# Designing a nanobody against a Weissella carbonic anhydrase

This site on a Weissella carbonic anhydrase poses a problem of mixed chemistry. Its strands carry greasy side chains (Val99, Leu101, Met107) among polar ones, and its loops offer Ala103, Pro161 and the acidic Asp104. A binder has to cover the hydrocarbon without stranding polar groups away from water. All structures and binding effects here are computed, and none has been measured.

Target sequence: MQHLNYDQQENWDFITGTHQSPIALNHQKAIADDNLSTIALDYDPTVTYVRDTGASIEFGLTGHATLNHRKFTVQQAHLHTPSEHVIDGVQATAELHFVHLAADGQMAVVAVPVMLGNTNAAFHTIFDNIGTQRALPIALSDLLPEERTYLHYLGSLTTPPLTENVEWYVLDHAIQIGQAELDKFHQYYRGNNRKLQPDNDRPIEYFN

Starting nanobody: EVQLVESGGGLVQAGGSLRLSCVASGIISEGSTLAWYRQPPGNERDWVATIVLDLTAYADSVKGRFTVSRDNAKNTLYLQMNSLEPEDTATYYCWDKNRNIWGQGTLVTVSS

The predicted pose of the binder on its target:
């Protein structure tokens, strides 16, 4: 598999607009929005595949999410190291993205910051099974924080084709990854985060 | 003006399979949102499946039995329908959300 060249991102030859991701996010500049709602995530704890896509290690998921009062189908999740978003000046060790599609074609990403810490059984299982195309039970609760407050904005995919009109739900609370799991990931990707993009005065909202 | 033309409908026994095609007369990009809807006799159009990039979503009633795909080189959207049931009887329409255009439909009849 040919890996995307993250060292020469300016050579990613795709037409982009003004609403690119990732961006730097700051709670002090975000607007509290009472119309946002609690994120409801209802994923099956069995992944359908684990694959090196050339941009990340991706695992397939089934199930649903309710994001901004709308039903989404989860497609997959994948990891970036170091994190893509920078939150309140802090870049996390990694960032886990859950990718979703709604019936009307709206894409949404739930992003979970990941910090170095305790062993993560879900990542351990996933990274030990790269290349599987069969059902693989995982400890899904290890991939999701208990508290799900978040920042929300409209952005893009962070890998080519860098498609815009993606709803981002960037969670405040991190999960942990152990050094062994991080080392395993680094055997495939030493670094796979896109550089920060201009926010271009986009509205950034938060839900607490 | 871009037009969408569905084909592949017909009469099939319950448990059978059909593959529908929707050919566009213009370019379909990876970022285009394309969908299948169906209209059972005497009823409203119901959502069936959506594809954008490599992402797909399905109505609960067809999940696991139907597969949406596309071939951008041929400007064609597909719907593979397996394990068909009489309740799948409908006229099937393809939709290009970006252009907000619909095809004329192809009739699928599933007999018991």
């Amino acid at each position: 598999m040919q890996h995307l060249n993250y060292d020469q991102q300016e050579n990613w030859d795709f037409i982009t607009g003004t609403h690119q991701s990732p961006i730097a996010l700051n709670h002090q500049k975000a607007i509290a929005d009472d119309n946002l709602s609690t994120i409801a995530l209802d994923y099956d704890p069995t992944v359908t595949y684990v694959r090196d896509t050339g941009a990340s290690i991706e695992f397939g998921l089934t199930g649903h999410a309710t994001l901004n009062h709308r039903k989404f189908t989860v497609q997959q999740a994948h990891l970036h190291t170091p994190s893509e978003h920078v939150i309140d000046g802090v870049q996390a060790t990694a960032e886990l993205h859950f990718v979703h599609l709604a019936a009307d074609g709206q894409m949404a990403v739930v992003a979970v910051p990941v910090m170095l810490g305790n062993t993560n059984a879900a990542f351990h299982t996933i990274f030990d099974n790269i290349g599987t195309q069969r059902a693989l039970p995982i400890a899904l609760s290890d991939l999701l924080p208990e508290e799900r407050t978040y920042l929300h904005y409209l952005g893009s995919l962070t890998t080519p084709p860098l498609t815009e009109n993606v709803e981002w739900y960037v969670l405040d609370h991190a999960i942990q990854i152990g050094q062994a799991e991080l080392d395993k990931f680094h055997q495939y990707y030493r670094g796979n985060n896109r550089k920060l993009q201009p926010d271009n005065d986009r509205p950034i909202e938060y839900f607490n | 003006e871009v037009q969408l033309v569905e084909s592949g409908g017909g009469l099939v026994q319950a448990g059978g399979s059909l593959r529908l095609s929707c050919v566009a007369s213009g370019i379909i990009s990876e970022g285009s949102t394309l969908a299948w809807y169906r209209q059972p006799p005497g009823n409203e159009r119901d959502w069936v499946a959506t594809i954008v990039l490599d992402l797909t979503a399905y109505a609960d009633s067809v999940k696991g039995r139907f597969t949406v795909s596309r071939d951008n080189a041929k400007n064609t959207l597909y719907l593979q329908m397996n394990s068909l049931e009489p309740e799948d009887t409908a006229t099937y329409y393809c939709w290009d959300k970006n252009r907000n255009i619909w095809g004329q439909g192809t009739l699928v009849t599933v007999s018991s």

Numbering runs sequentially along each chain, with no antibody scheme. Initially, the nanobody's CDR2 loop lies across the strands, its framework Trp47 rests on target Ala103, and its CDR3 Lys97 pairs with target Asp104. Each variant is compared with the template, the best design so far.

1. Mutating leucine 53 to threonine, leucine 55 to tyrosine and threonine 56 to asparagine, all in CDR2, is predicted to weaken binding. Position 53 lets go of target Met107 and Pro161. Tyr55 gains a hydrogen bond to target Gln76, but both it and nanobody Ala57 lose target Leu101. The lost nonpolar contact probably outweighs the new bond.

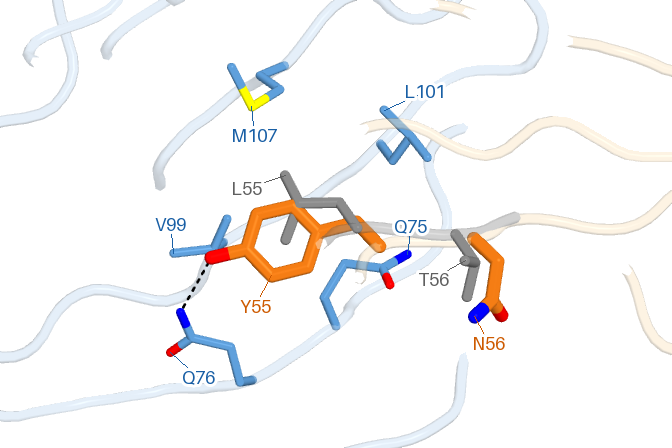
Leucine 55 to tyrosine and threonine 56 to asparagine near target Gln75, Gln76 and Leu101, with old side chains gray, new ones orange and target residues blue. Dashes in these pictures mark polar contacts in a single prediction; the text follows the consensus of the predictions, so the two can differ.

2. Changing valine 52 to isoleucine, leucine 53 to tyrosine and leucine 55 to isoleucine is predicted to weaken binding greatly. The original residues cover target Val99, Leu101, Met107 and Pro161, while the variant has no reliable docking position. Hydrophobicity without the matching shape may be insufficient.

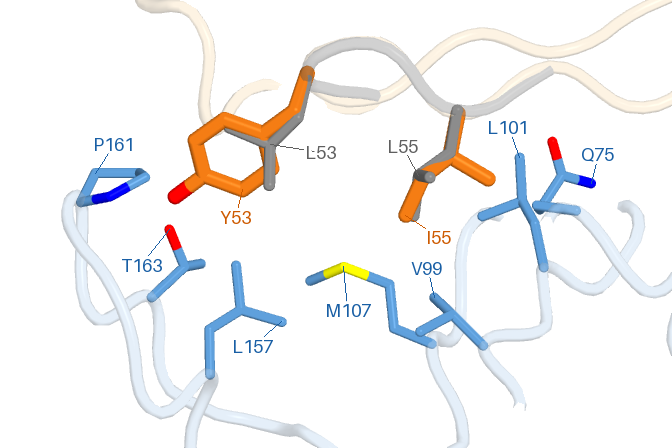
Leucine 55 to isoleucine and leucine 53 to tyrosine, overlaid on the template's pose near target Val99, Met107 and Pro161.

3. With alanine 57 to glycine in CDR2, predicted binding weakens. Alanine's methyl group sits against target Leu101, which glycine only grazes. A new contact between nanobody Thr33 and target Gly105 apparently cannot compensate.

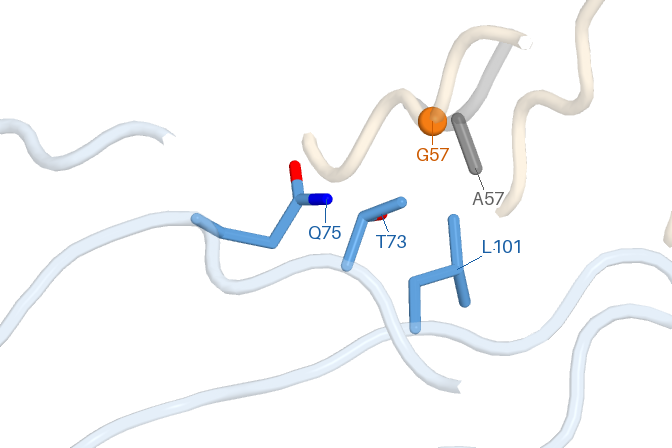
Alanine 57 to glycine beside target Thr73, Gln75 and Leu101.

4. Leucine 55 to arginine is predicted to weaken binding sharply. Leucine nestles among target Gln75, Val99, Leu101 and Met107, but with arginine the complex cannot be modelled confidently. This largely greasy patch probably suits a long, charged side chain poorly.

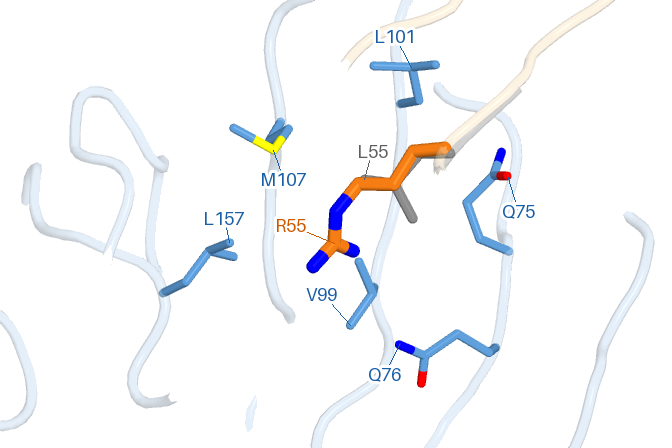
Leucine 55 to arginine, overlaid on the template's pose near target Val99, Leu101 and Met107.

5. Glycine 31 to glutamate, in CDR1, is predicted to strengthen binding. Glycine makes no lasting contact, whereas glutamate reaches target Thr163, lying against it and forming a hydrogen bond. That likely extends the interface, and this variant becomes the template.

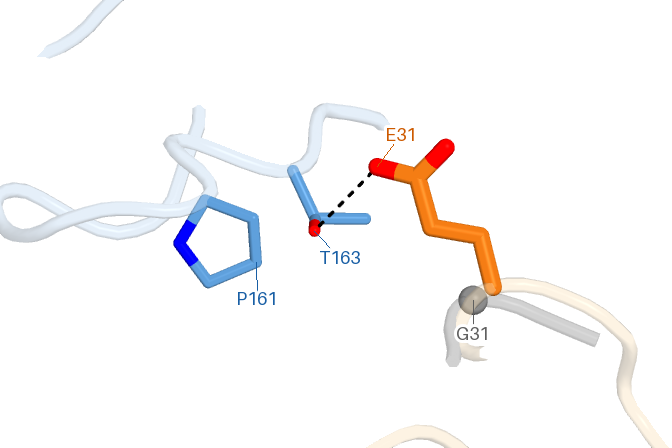
Glycine 31 to glutamate beside target Pro161 and Thr163.

6. Predicted binding is much weaker after threonine 50 to leucine in CDR2. Threonine touches target Ala103 and hydrogen-bonds to its backbone. Leucine gives up both interactions and meets target Leu101, Asp104 and Gly105 instead, perhaps because it is too bulky to sit as threonine does.

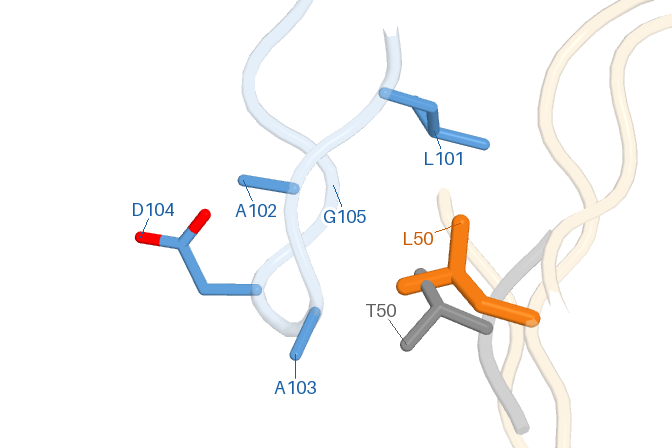
Threonine 50 to leucine beside target Leu101, Ala103, Asp104 and Gly105.

7. Alanine 57 to valine leaves predicted binding about the same. Valine keeps target Leu101 and adds Thr73, and nanobody Glu31 and Leu53 pick up target Pro161. However, nanobody Thr50 no longer rests against target Ala103, so gains and losses may cancel. The template keeps alanine.

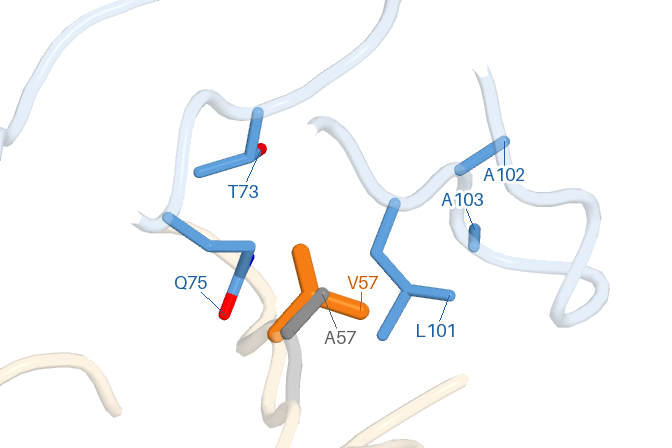
Alanine 57 to valine near target Thr73, Leu101 and Ala103.

8. Trimming threonine 56 to serine is predicted to strengthen binding. Both residues hydrogen-bond to target Gln75 through their own backbone, so the contacts do not explain the gain. Ser56 joins the template.

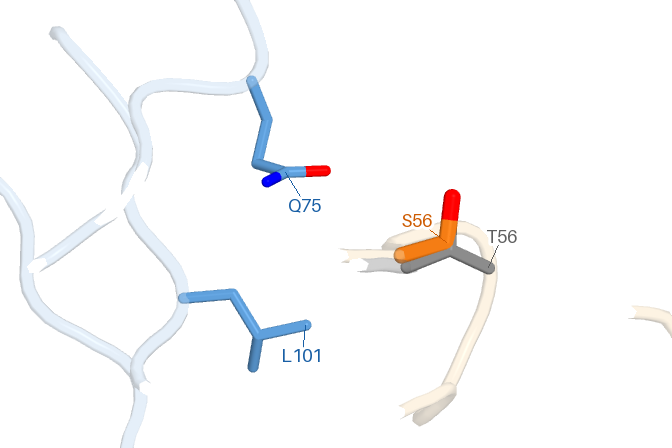
Threonine 56 to serine near target Gln75 and Leu101.

9. Together, threonine 33 to valine (CDR1), threonine 50 to proline and asparagine 98 to lysine (CDR3) are predicted to strengthen binding. Val33 settles on target Gly105, which threonine only brushed. Pro50 forfeits the hydrogen bond but, unlike leucine, keeps target Ala103 while adding Leu101 and Gly105. Position 98 remains out of steady contact. Elsewhere, nanobody Val52 shifts from target Leu101 to Met107, and nanobody Asp54 ends up near the like-charged target Glu58. Closer nonpolar packing may explain the gain, though no single mutation can be credited. All three enter the template.

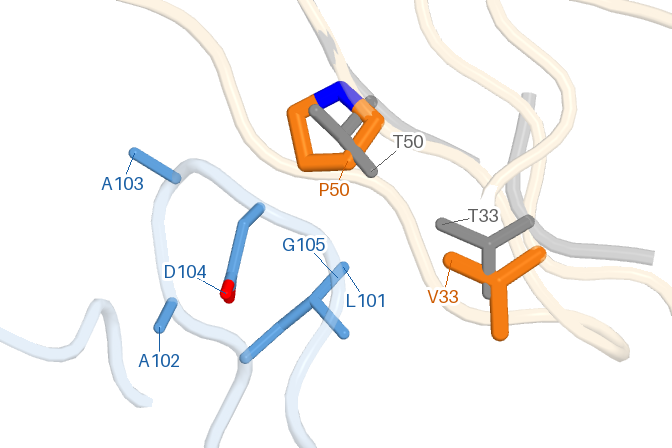
Threonine 50 to proline and threonine 33 to valine beside target Leu101, Ala103 and Gly105.

10. Swapping leucine 53 to phenylalanine, serine 56 to phenylalanine and lysine 97 to tyrosine is predicted to weaken binding severely. No dependable pose emerges. The rings may crowd the interface near target Pro161 and Gln75, and tyrosine cannot replace lysine's salt bridge to target Asp104.

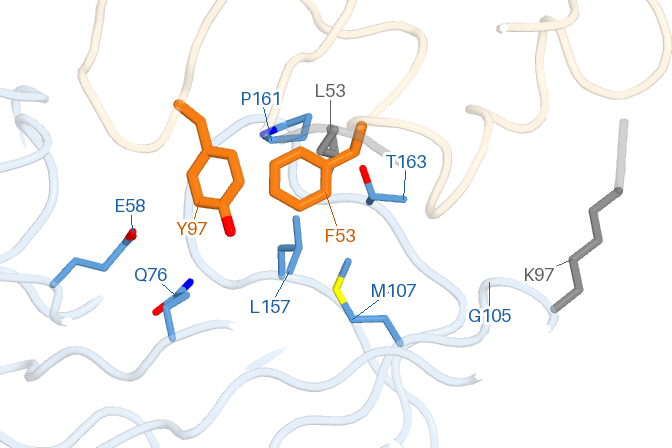
Leucine 53 to phenylalanine and lysine 97 to tyrosine near target Gly105, Met107 and Pro161.

11. The combination of glutamate 30 to aspartate, glutamate 31 to asparagine and serine 56 to threonine is predicted to weaken binding. Position 30 has no steady contact either way. The shorter Asn31 hydrogen-bonds to target Thr163 but misses Pro161, which Glu31 now touches. Thr56 keeps its backbone bond yet undoes an earlier gain, so either change could be responsible.

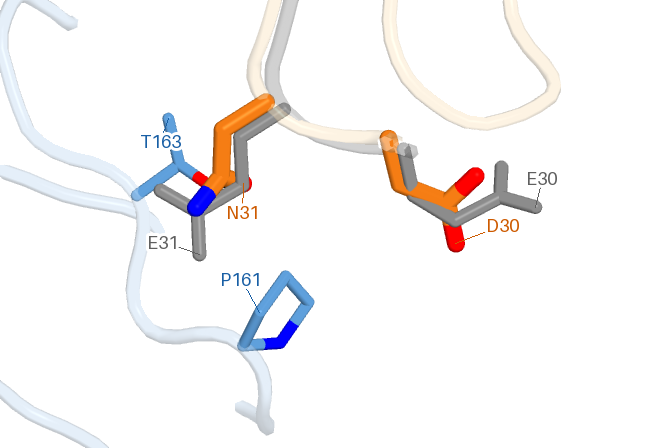
Glutamate 31 to asparagine and glutamate 30 to aspartate near target Pro161 and Thr163.

12. Valine 52 to leucine brings a large predicted loss of binding. Valine lies against target Met107, while the leucine variant finds no convincing pose. One extra carbon and a shifted branch point seem to be more than this spot tolerates.

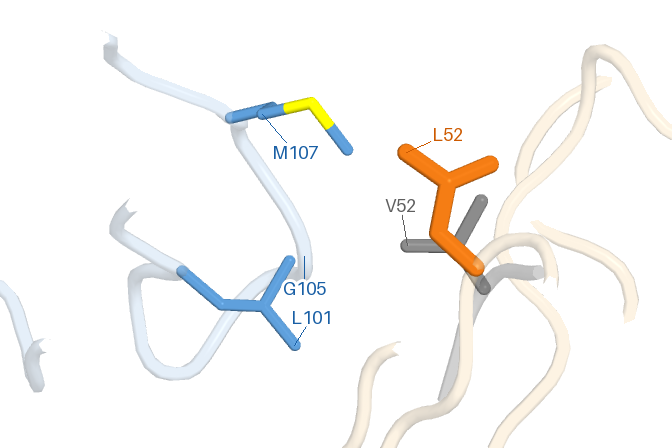
Valine 52 to leucine near target Leu101, Gly105 and Met107.

13. Glutamate 31 to glutamine makes little difference to predicted binding. Glutamine also touches target Pro161 and Thr163, and hydrogen-bonds to the latter, suggesting that reach matters more here than charge. Glu31 stays.

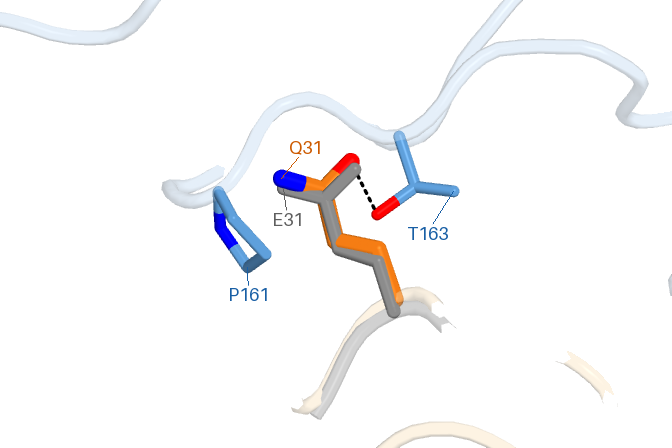
Glutamate 31 to glutamine beside target Pro161 and Thr163.

14. Binding is predicted to weaken greatly with glutamate 31 to aspartate, valine 52 to isoleucine and lysine 97 to leucine. The model cannot place this variant with confidence. Shorter reach toward target Pro161, extra bulk at Met107 and the missing charge opposite Asp104 are all plausible causes.

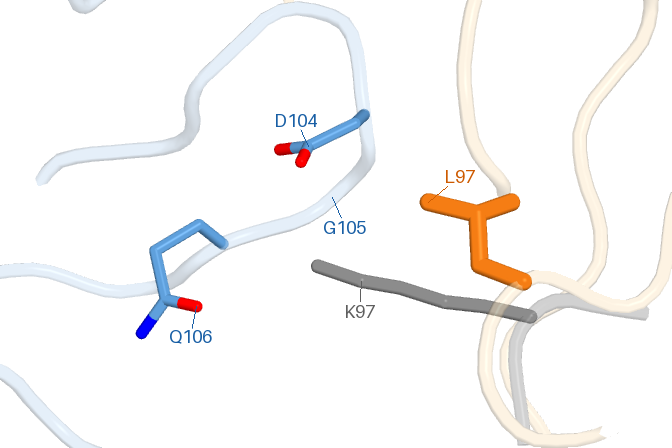
Lysine 97 to leucine, overlaid on the template's pose near target Asp104, Gly105 and Gln106.

15. Tryptophan 95 to leucine, in CDR3, is predicted to weaken binding. The broad indole ring leans on target Asp104, where leucine makes no lasting contact. Nanobody Lys97 also loses its hydrogen bond to that residue's backbone, and nanobody Leu55 slips off target Val99, so the ring may brace the wider interface.

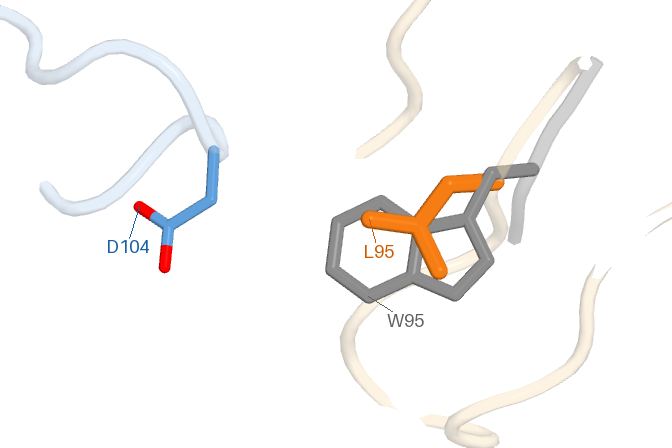
Tryptophan 95 to leucine beside target Asp104.

16. Introducing proline 50 to lysine, valine 52 to glutamate and serine 56 to leucine is predicted to weaken binding substantially. The nanobody docks differently. Lys50 forms a salt bridge with target Asp104 but abandons Leu101, Ala103 and Gly105. Glu52 leaves target Met107 and only skims Asn165, and Leu56 loses the bond to target Gln75. The new ion pair seems a poor trade for the nonpolar core.

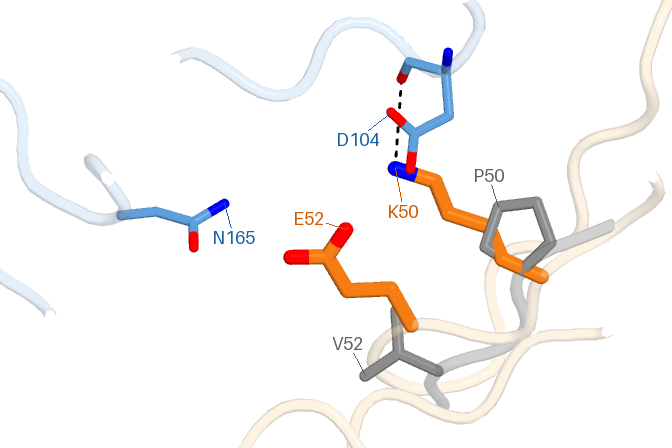
Proline 50 to lysine and valine 52 to glutamate near target Asp104 and Asn165, with the template overlaid on the new pose.

The best design is variant 9, which carries Glu31, Val33, Pro50, Ser56 and Lys98. It is predicted to bind far more strongly than the starting nanobody, and its interface is modelled with confidence.

Final nanobody: EVQLVESGGGLVQAGGSLRLSCVASGIISEESVLAWYRQPPGNERDWVAPIVLDLSAYADSVKGRFTVSRDNAKNTLYLQMNSLEPEDTATYYCWDKKRNIWGQGTLVTVSS

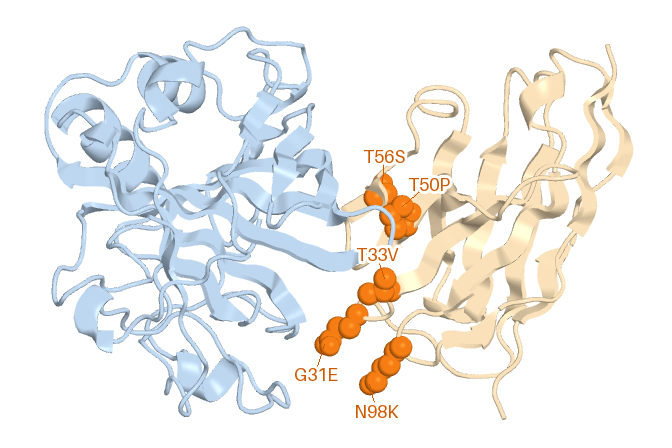
The final complex, with the target pale blue, the nanobody pale orange and side chains that differ from the start as orange spheres.

For this target, the predictions favor a compact, nonpolar CDR2 face. The nanobody's Pro50, Val52, Leu53, Leu55 and Ala57 (or valine) cover the target's Val99, Leu101, Ala103, Met107 and Pro161. Nanobody Trp47 and Val33 adjoin them on target Ala103 and Gly105, although Val33 and Pro50 are supported only as part of a group.

Around that core, the models prefer a long polar side chain at nanobody position 31, glutamate or glutamine, to reach target Thr163. They favor serine at 56, whose backbone bonds to target Gln75, and Trp95 against target Asp104. Lys97 supplies the salt bridge there, though it is never mutated alone.

The predictions argue against leucine at nanobody positions 50, 52 or 95, arginine at 55 and glycine at 57. Less directly, they also disfavor adding aromatic bulk or charge to the CDR2 face.